The target is a carrier domain-containing protein from Verrucomicrobiales, possibly just one domain of it.

Target sequence: MPQAPITPDSVIELLTSEHILEPQEPIAPDTDLFTLGLDSMAMMQLLLQIEERFRLSVSPAEMTRDRFATAGALASFLGEKRRLAA

The site is mostly helical, a methionine-rich hydrophobic patch bordered by polar and charged residues. The binder is an antibody Fv.

Starting design: VH: EVQLVESGGGLVQPGRSLRLSCTASGFTLSKYFISWVRQAPGKGLEWVAEIAYLFAPGHTEYAESVKGRFTISRDDSKSIVYLQMNSLRTEDTALYYCTRANGTRSALSREYYFPLAVWGKGTTVTVSS VL: DIQMTQSPSSVSASVGDRVTITCRASQSIRSYLNWYQQKPGKAPKLLIYAASNLESGVPSRFSGSGSGTDFTLTISSLQPEDFASYFCQQRRRHPVTFGGGTKVEME

Predicted complex (target, then binder):
Amino acid sequence: MPQAPITPDSVIELLTSEHILEPQEPIAPDTDLFTLGLDSMAMMQLLLQIEERFRLSVSPAEMTRDRFATAGALASFLGEKRRLAA
Amino acid sequence: EVQLVESGGGLVQPGRSLRLSCTASGFTLSKYFISWVRQAPGKGLEWVAEIAYLFAPGHTEYAESVKGRFTISRDDSKSIVYLQMNSLRTEDTALYYCTRANGTRSALSREYYFPLAVWGKGTTVTVSS
Amino acid sequence: DIQMTQSPSSVSASVGDRVTITCRASQSIRSYLNWYQQKPGKAPKLLIYAASNLESGVPSRFSGSGSGTDFTLTISSLQPEDFASYFCQQRRRHPVTFGGGTKVEME
Repeated sequence: MPQAPITPDSVIELLTSEHILEPQEPIAPDTDLFTLGLDSMAMMQLLLQIEERFRLSVSPAEMTRDRFATAGALASFLGEKRRLAA
Repeated sequence: EVQLVESGGGLVQPGRSLRLSCTASGFTLSKYFISWVRQAPGKGLEWVAEIAYLFAPGHTEYAESVKGRFTISRDDSKSIVYLQMNSLRTEDTALYYCTRANGTRSALSREYYFPLAVWGKGTTVTVSS
Repeated sequence: DIQMTQSPSSVSASVGDRVTITCRASQSIRSYLNWYQQKPGKAPKLLIYAASNLESGVPSRFSGSGSGTDFTLTISSLQPEDFASYFCQQRRRHPVTFGGGTKVEME
């Protein structure tokens, strides 16, 4: 039962390969995603892609700005969510 | 059957307030964007406001022309989306549609798209002295 | 904000004609472009999403093409029920914006 890894790099790869964000420079784990254009449409795209790639469903109650502000924070949140579901 | 029914339109004087309701049936609001789009008589379509089920209590967006005057909100237990319109102006006169944006995949990519797939019949707001 | 420029503003055409409507975005919207049809007194109806995908129940005489900034809606053989107004819309970025519309009317 292989699971896609959840790391800052895999989150960055998701954001770029699925065209959720189109940055002019590479995204670092601490880059502020909201300033790069993570608006409500990009957020909805991201949630659907997270479900498909990482097999995790994120509810609105779990969403906070700090959890989605950077690839590092998002990876930490999703990794913890996966661990608690196991 | 998926339906959106708008209500609450009417004739009001400039500077007054009005609240529109969009009653949804046949689906749950918590998975979609719900938007208000208006059309002035004989004119084109103008997106006004939108609410998404992102973050509690929800993420809202507004056209610049209504920002600070209009507030979109939702009551998921009643399946209703509201548009509170304050400080109304004559240029707000329009037929107001409630719409639902579906998350839909393209056959050509893995991206999701959010077209406005479901429309109500609209409710008319007339702002006049 | 992303401006959507739609042309022409109106078209006079006959049944059987090929009708082409264009829409240009002020910056790339990739394929996040939708087309709607609106008949007088009715709500808009989704025709095409993601630039080229027909919504369920839309006749195959309608087609969409383009990506990036330039988009086209084509009606290959105009039918009596196709006399209507047509609007493009981008949903790449907020605020959501529509083109100004194209009225297709009987010659």

Numbering runs sequentially along each chain. Every structure and outcome here is computed, and none is measured.

## Mutant 1

Light-chain Arg30Ile replaces an arginine that rests against target His19 and hydrogen-bonds to it. Does this do anything to predicted binding?

Yes, it weakens it. Isoleucine still touches the histidine but cannot supply the hydrogen bond, a likely cause of the loss. The starting sequence remains the working design.

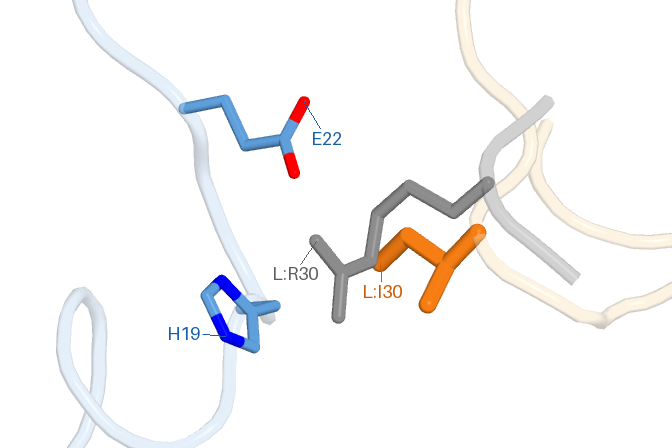
Light-chain Arg30Ile is shown with the old side chain gray, the new one orange, and target His19 and Glu22 blue. Dashes in these pictures mark polar contacts in a single prediction; the discussion ignores those that don't recur across predictions.

## Mutant 2

Heavy-chain Arg110Phe comes with light-chain Arg93Tyr. The first arginine salt-bridges target Glu52 and bonds through its backbone to Gln49; the second grazes target Gly37 and Asp39. What happens to predicted affinity?

It stays about level, and neither substitution is kept. Phenylalanine retains the backbone bond and lies against target Glu52, perhaps offsetting the lost salt bridge, while tyrosine stays peripheral.

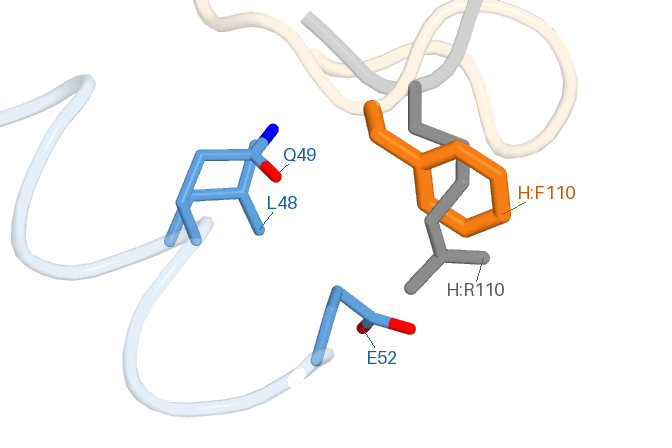
Heavy-chain Arg110Phe appears with target Leu48, Gln49 and Glu52, the old binder overlaid on the new pose.

## Mutant 3

Heavy-chain Pro57Asp changes a CDR-H2 residue with no lasting target contact. Does it make a better predicted binder?

Yes, and it joins the working design. Aspartate also lacks a lasting contact in this model, so contacts do not explain the gain.

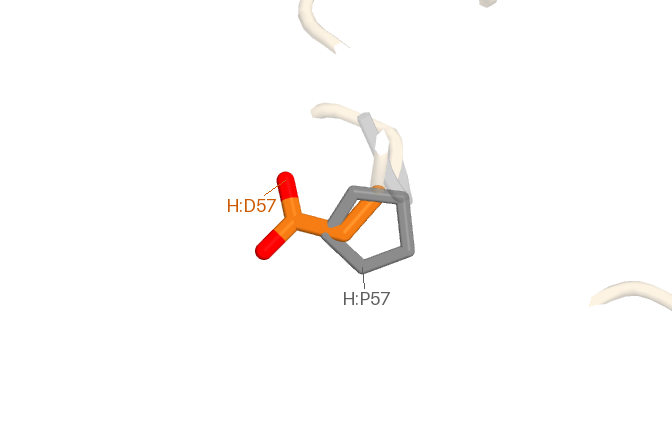
Heavy-chain Pro57Asp has no target residue near enough to draw.

## Mutant 4

Heavy-chain Tyr112Ile replaces a CDR-H3 tyrosine that lies against target Gln45, Leu48 and Gln49 and hydrogen-bonds to Glu52. Is the prediction a gain, a loss or neutral?

A gain, which is carried forward. Isoleucine keeps a backbone bond to target Gln45 and contact with Leu48. The smaller side chain may let the interface resettle: heavy-chain Phe55 now reaches target Phe34, although some other contacts lapse.

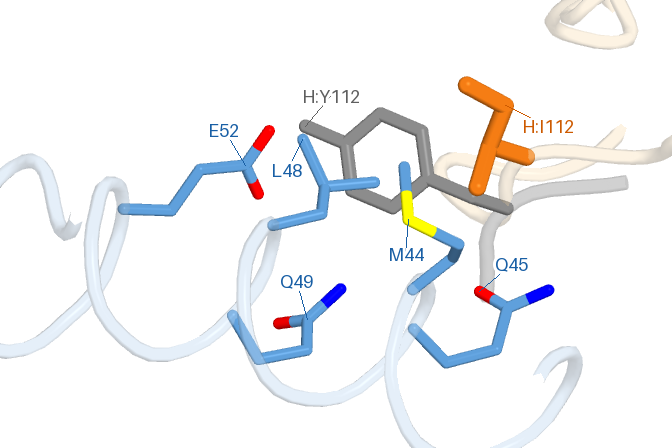
Heavy-chain Tyr112Ile appears with target Gln45, Leu48, Gln49 and Glu52.

## Mutant 5

Heavy-chain Ile112Met alters that same residue beside target Gln45 and Leu48. Could it boost affinity?

No, predicted binding stays level, and isoleucine remains. Methionine makes the same contacts, suggesting that either aliphatic side chain suffices.

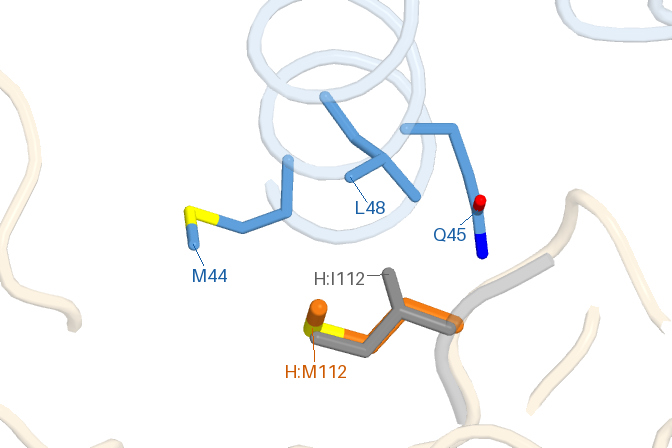
Heavy-chain Ile112Met appears with target Met44, Gln45 and Leu48.

## Mutant 6

Heavy-chain Glu111Lys accompanies light-chain Arg91Ala. The glutamate skims target Glu18, Gln45 and Leu48, while the arginine leans on target Met41. Does the pair affect predicted binding?

Yes, it strengthens it, and both enter the working design. Lysine salt-bridges target Glu18, bonds to its backbone and touches Gln45; alanine scarcely reaches target Met41. Reversing the charge near an acidic residue plausibly helps, but neither substitution is tested alone.

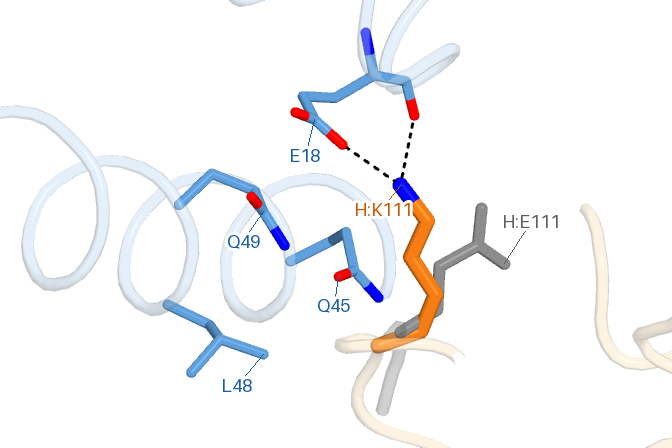
Heavy-chain Glu111Lys appears with target Glu18, Gln45, Leu48 and Gln49.

## Mutant 7

Heavy-chain Ala56Pro comes with light-chain His94Leu. The alanine shares a backbone hydrogen bond with target Pro60; the histidine bonds to target Asp39 and touches Met41. What do they do to predicted affinity?

They leave it about the same and are dropped. Proline rests on target Pro60 and Ala61, while leucine keeps the histidine's packing and backbone bond. Nonpolar contact may compensate for the hydrogen bonds lost.

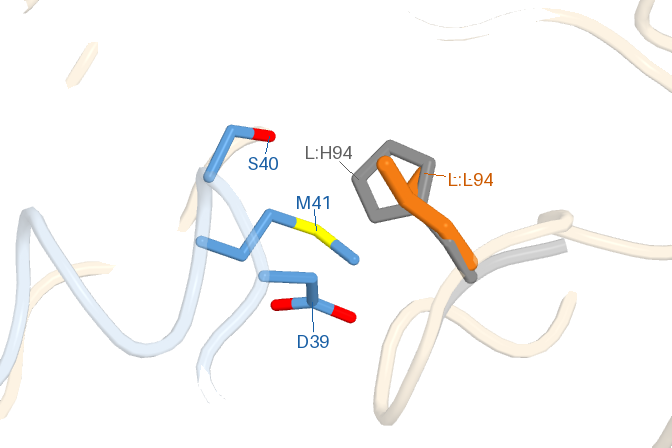
Light-chain His94Leu appears with target Asp39, Ser40 and Met41.

## Mutant 8

Heavy-chain Phe55Arg replaces a CDR-H2 ring nestled among target Phe34, Met43, Met63, Thr64 and Arg65. Is this a better binder?

No, it is predicted to be worse, so phenylalanine stays. Arginine keeps only the methionine contacts and brings positive charge near target Arg65. Lost packing and repulsion probably both contribute.

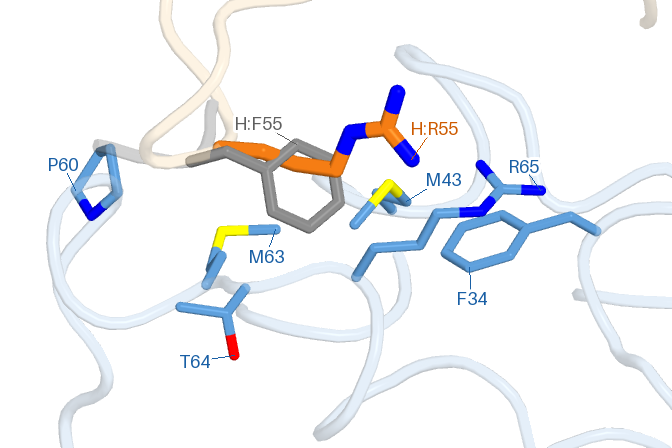
Heavy-chain Phe55Arg appears with target Phe34, Met43, Met63 and Arg65.

## Mutant 9

Heavy-chain Phe114His accompanies light-chain Arg92Gln. The phenylalanine touches target Met44; the arginine salt-bridges target Glu22 and bonds to the His19 backbone. Gain, loss or neutral?

A large predicted loss, and both are discarded. Histidine shifts to target Met41, and glutamine loses both polar interactions. Either change could be responsible.

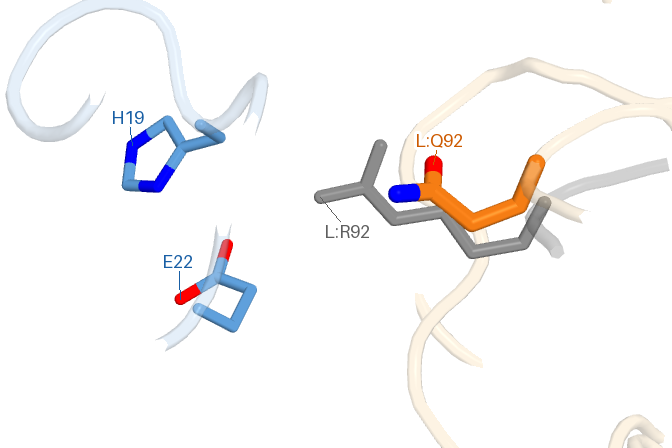
Light-chain Arg92Gln appears with target His19 and Glu22.

## Mutant 10

Heavy-chain Phe114His now pairs with light-chain Arg92Phe, altering the same contacts with target Met44, His19 and Glu22. Could this combination boost affinity?

No, predicted binding falls sharply, and neither is kept. Histidine again moves to target Met41, while the new phenylalanine touches target Gln45 and bonds to it through its backbone. These contacts apparently cannot replace the originals, though the blame remains unassigned.

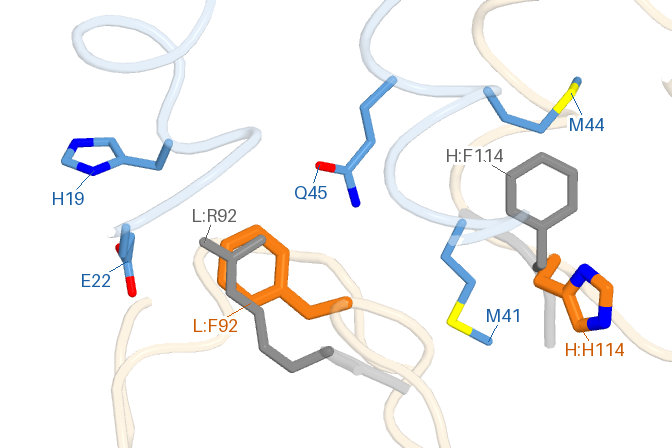
Light-chain Arg92Phe and heavy-chain Phe114His appear with target His19, Glu22, Met41, Met44 and Gln45.

## Mutant 11

Heavy-chain Tyr53His comes with light-chain Arg93Lys. The tyrosine brushes target Pro60, and in the working design the arginine bonds to the target Ile20 backbone. Does predicted binding change?

Not really, so both are set aside. Histidine settles against target Pro60, while lysine loses the bond. The effects may be small or may cancel.

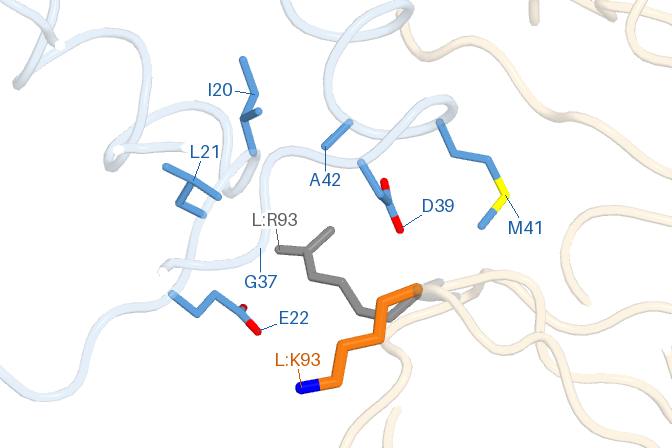
Light-chain Arg93Lys appears with target Ile20, Asp39 and Met41.

## Mutant 12

Heavy-chain Arg110Leu accompanies light-chain Arg92Thr. The first arginine engages target Gln49 and Glu52, the second target His19 and Glu22. What does the pair do to predicted affinity?

It reduces it greatly and is rejected. Leucine makes no lasting contact, and threonine only grazes target Met41. Replacing light-chain Arg92 is common to this mutant and mutants 9 and 10, making it the leading suspect, although it never changes alone.

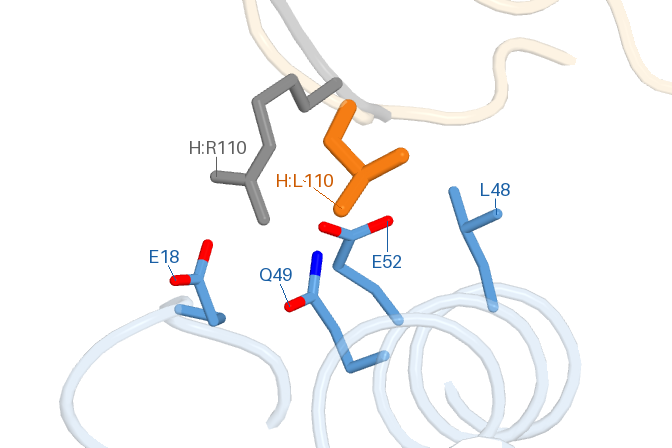
Heavy-chain Arg110Leu appears with target Glu18, Leu48, Gln49 and Glu52.

## Mutant 13

Heavy-chain Leu54Phe changes a residue seated among target Ser40, Met43, Met44 and Met63. Does it improve the binder?

No, the prediction is worse, and leucine stays. Phenylalanine touches the same residues, but hydrogen bonds disappear elsewhere, including that between heavy-chain Ala56 and target Pro60. The bulkier ring may displace its neighbors.

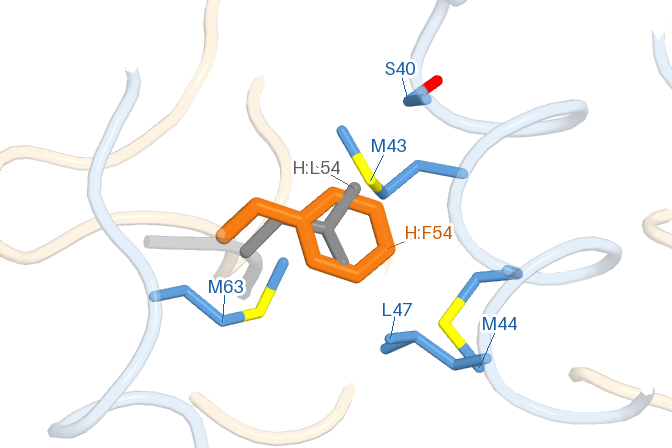
Heavy-chain Leu54Phe appears with target Ser40, Met43, Met44 and Met63.

## Mutant 14

Light-chain Arg93Phe replaces the CDR-L3 arginine bonded to the target Ile20 backbone. Is this a gain, a loss or neutral?

It is predicted to be neutral and is not adopted. Phenylalanine merely skims target Glu22, Asp39 and Met41, suggesting that the bond contributes little.

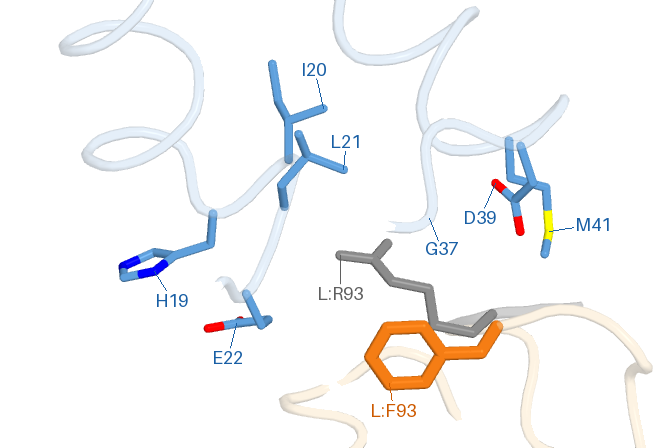
Light-chain Arg93Phe appears with target Ile20, Glu22, Asp39 and Met41.

## Mutant 15

Heavy-chain His59Tyr changes a CDR-H2 residue resting on target Ser40. Could it raise affinity?

No, modelled binding holds level, and histidine stays. Tyrosine keeps the contact and bonds to the target Ser40 backbone, but heavy-chain Glu61 loses its bond there, possibly an even trade.

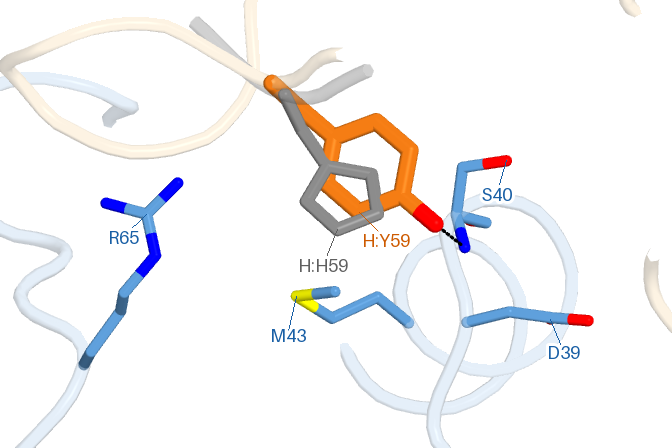
Heavy-chain His59Tyr appears with target Asp39, Ser40, Met43 and Arg65.

## Mutant 16

Light-chain Ala91Ser replaces the alanine that just reaches target Met41. Does it affect predicted binding at all?

Not really, and alanine remains. Serine sits more closely against that methionine, but a small polar group probably gains little from a hydrophobic neighbor.

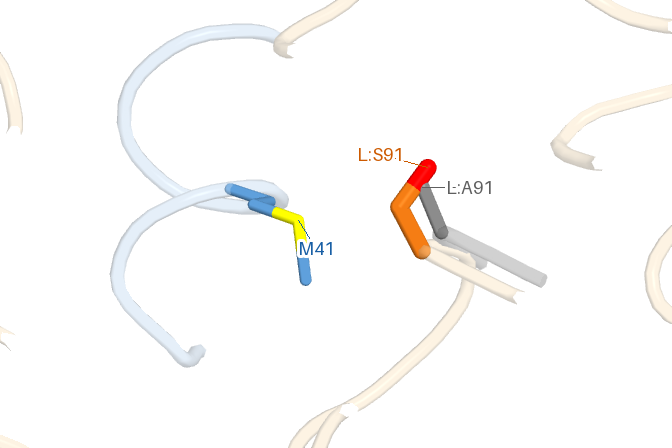
Light-chain Ala91Ser appears with target Met41.

## The resulting design

The best design carries heavy-chain Pro57Asp, Glu111Lys and Tyr112Ile with light-chain Arg91Ala, and is predicted to bind far better than the start. In its model, heavy-chain Asp57 salt-bridges target Arg65, a contact not seen when the aspartate first enters.

Final design: VH: EVQLVESGGGLVQPGRSLRLSCTASGFTLSKYFISWVRQAPGKGLEWVAEIAYLFADGHTEYAESVKGRFTISRDDSKSIVYLQMNSLRTEDTALYYCTRANGTRSALSRKIYFPLAVWGKGTTVTVSS VL: DIQMTQSPSSVSASVGDRVTITCRASQSIRSYLNWYQQKPGKAPKLLIYAASNLESGVPSRFSGSGSGTDFTLTISSLQPEDFASYFCQQARRHPVTFGGGTKVEME

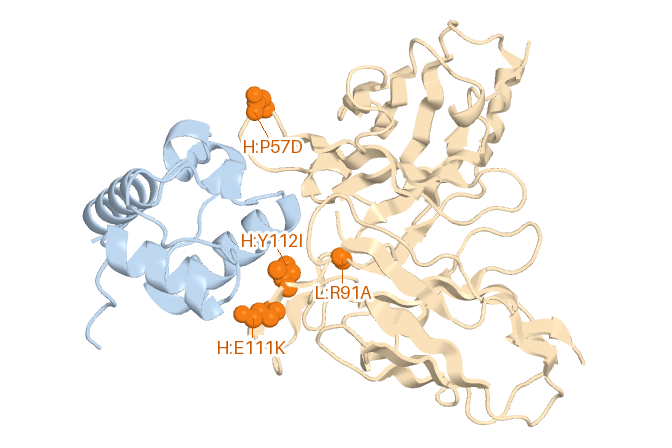
The final complex shows the target in pale blue and the binder in pale orange, with changed side chains as orange spheres.

Over the target's methionine patch, the predictions favor well-fitted hydrophobic residues: leucine at heavy-chain 54, phenylalanine at heavy-chain 55 and, less certainly, phenylalanine at heavy-chain 114. Beside target Leu48, they prefer isoleucine or methionine to tyrosine at heavy-chain 112.

Around the rim, they favor complementary charge. Light-chain Arg30, probably light-chain Arg92 and possibly heavy-chain Lys111 secure target Glu18, His19 and Glu22, while heavy-chain Asp57 faces target Arg65. Light-chain 93 tolerates varied side chains, and light-chain 91 accepts alanine or serine.

The predictions argue against positive charge near target Arg65, a bulky ring at heavy-chain 54, and removing the light-chain arginines that hold target His19 and Glu22.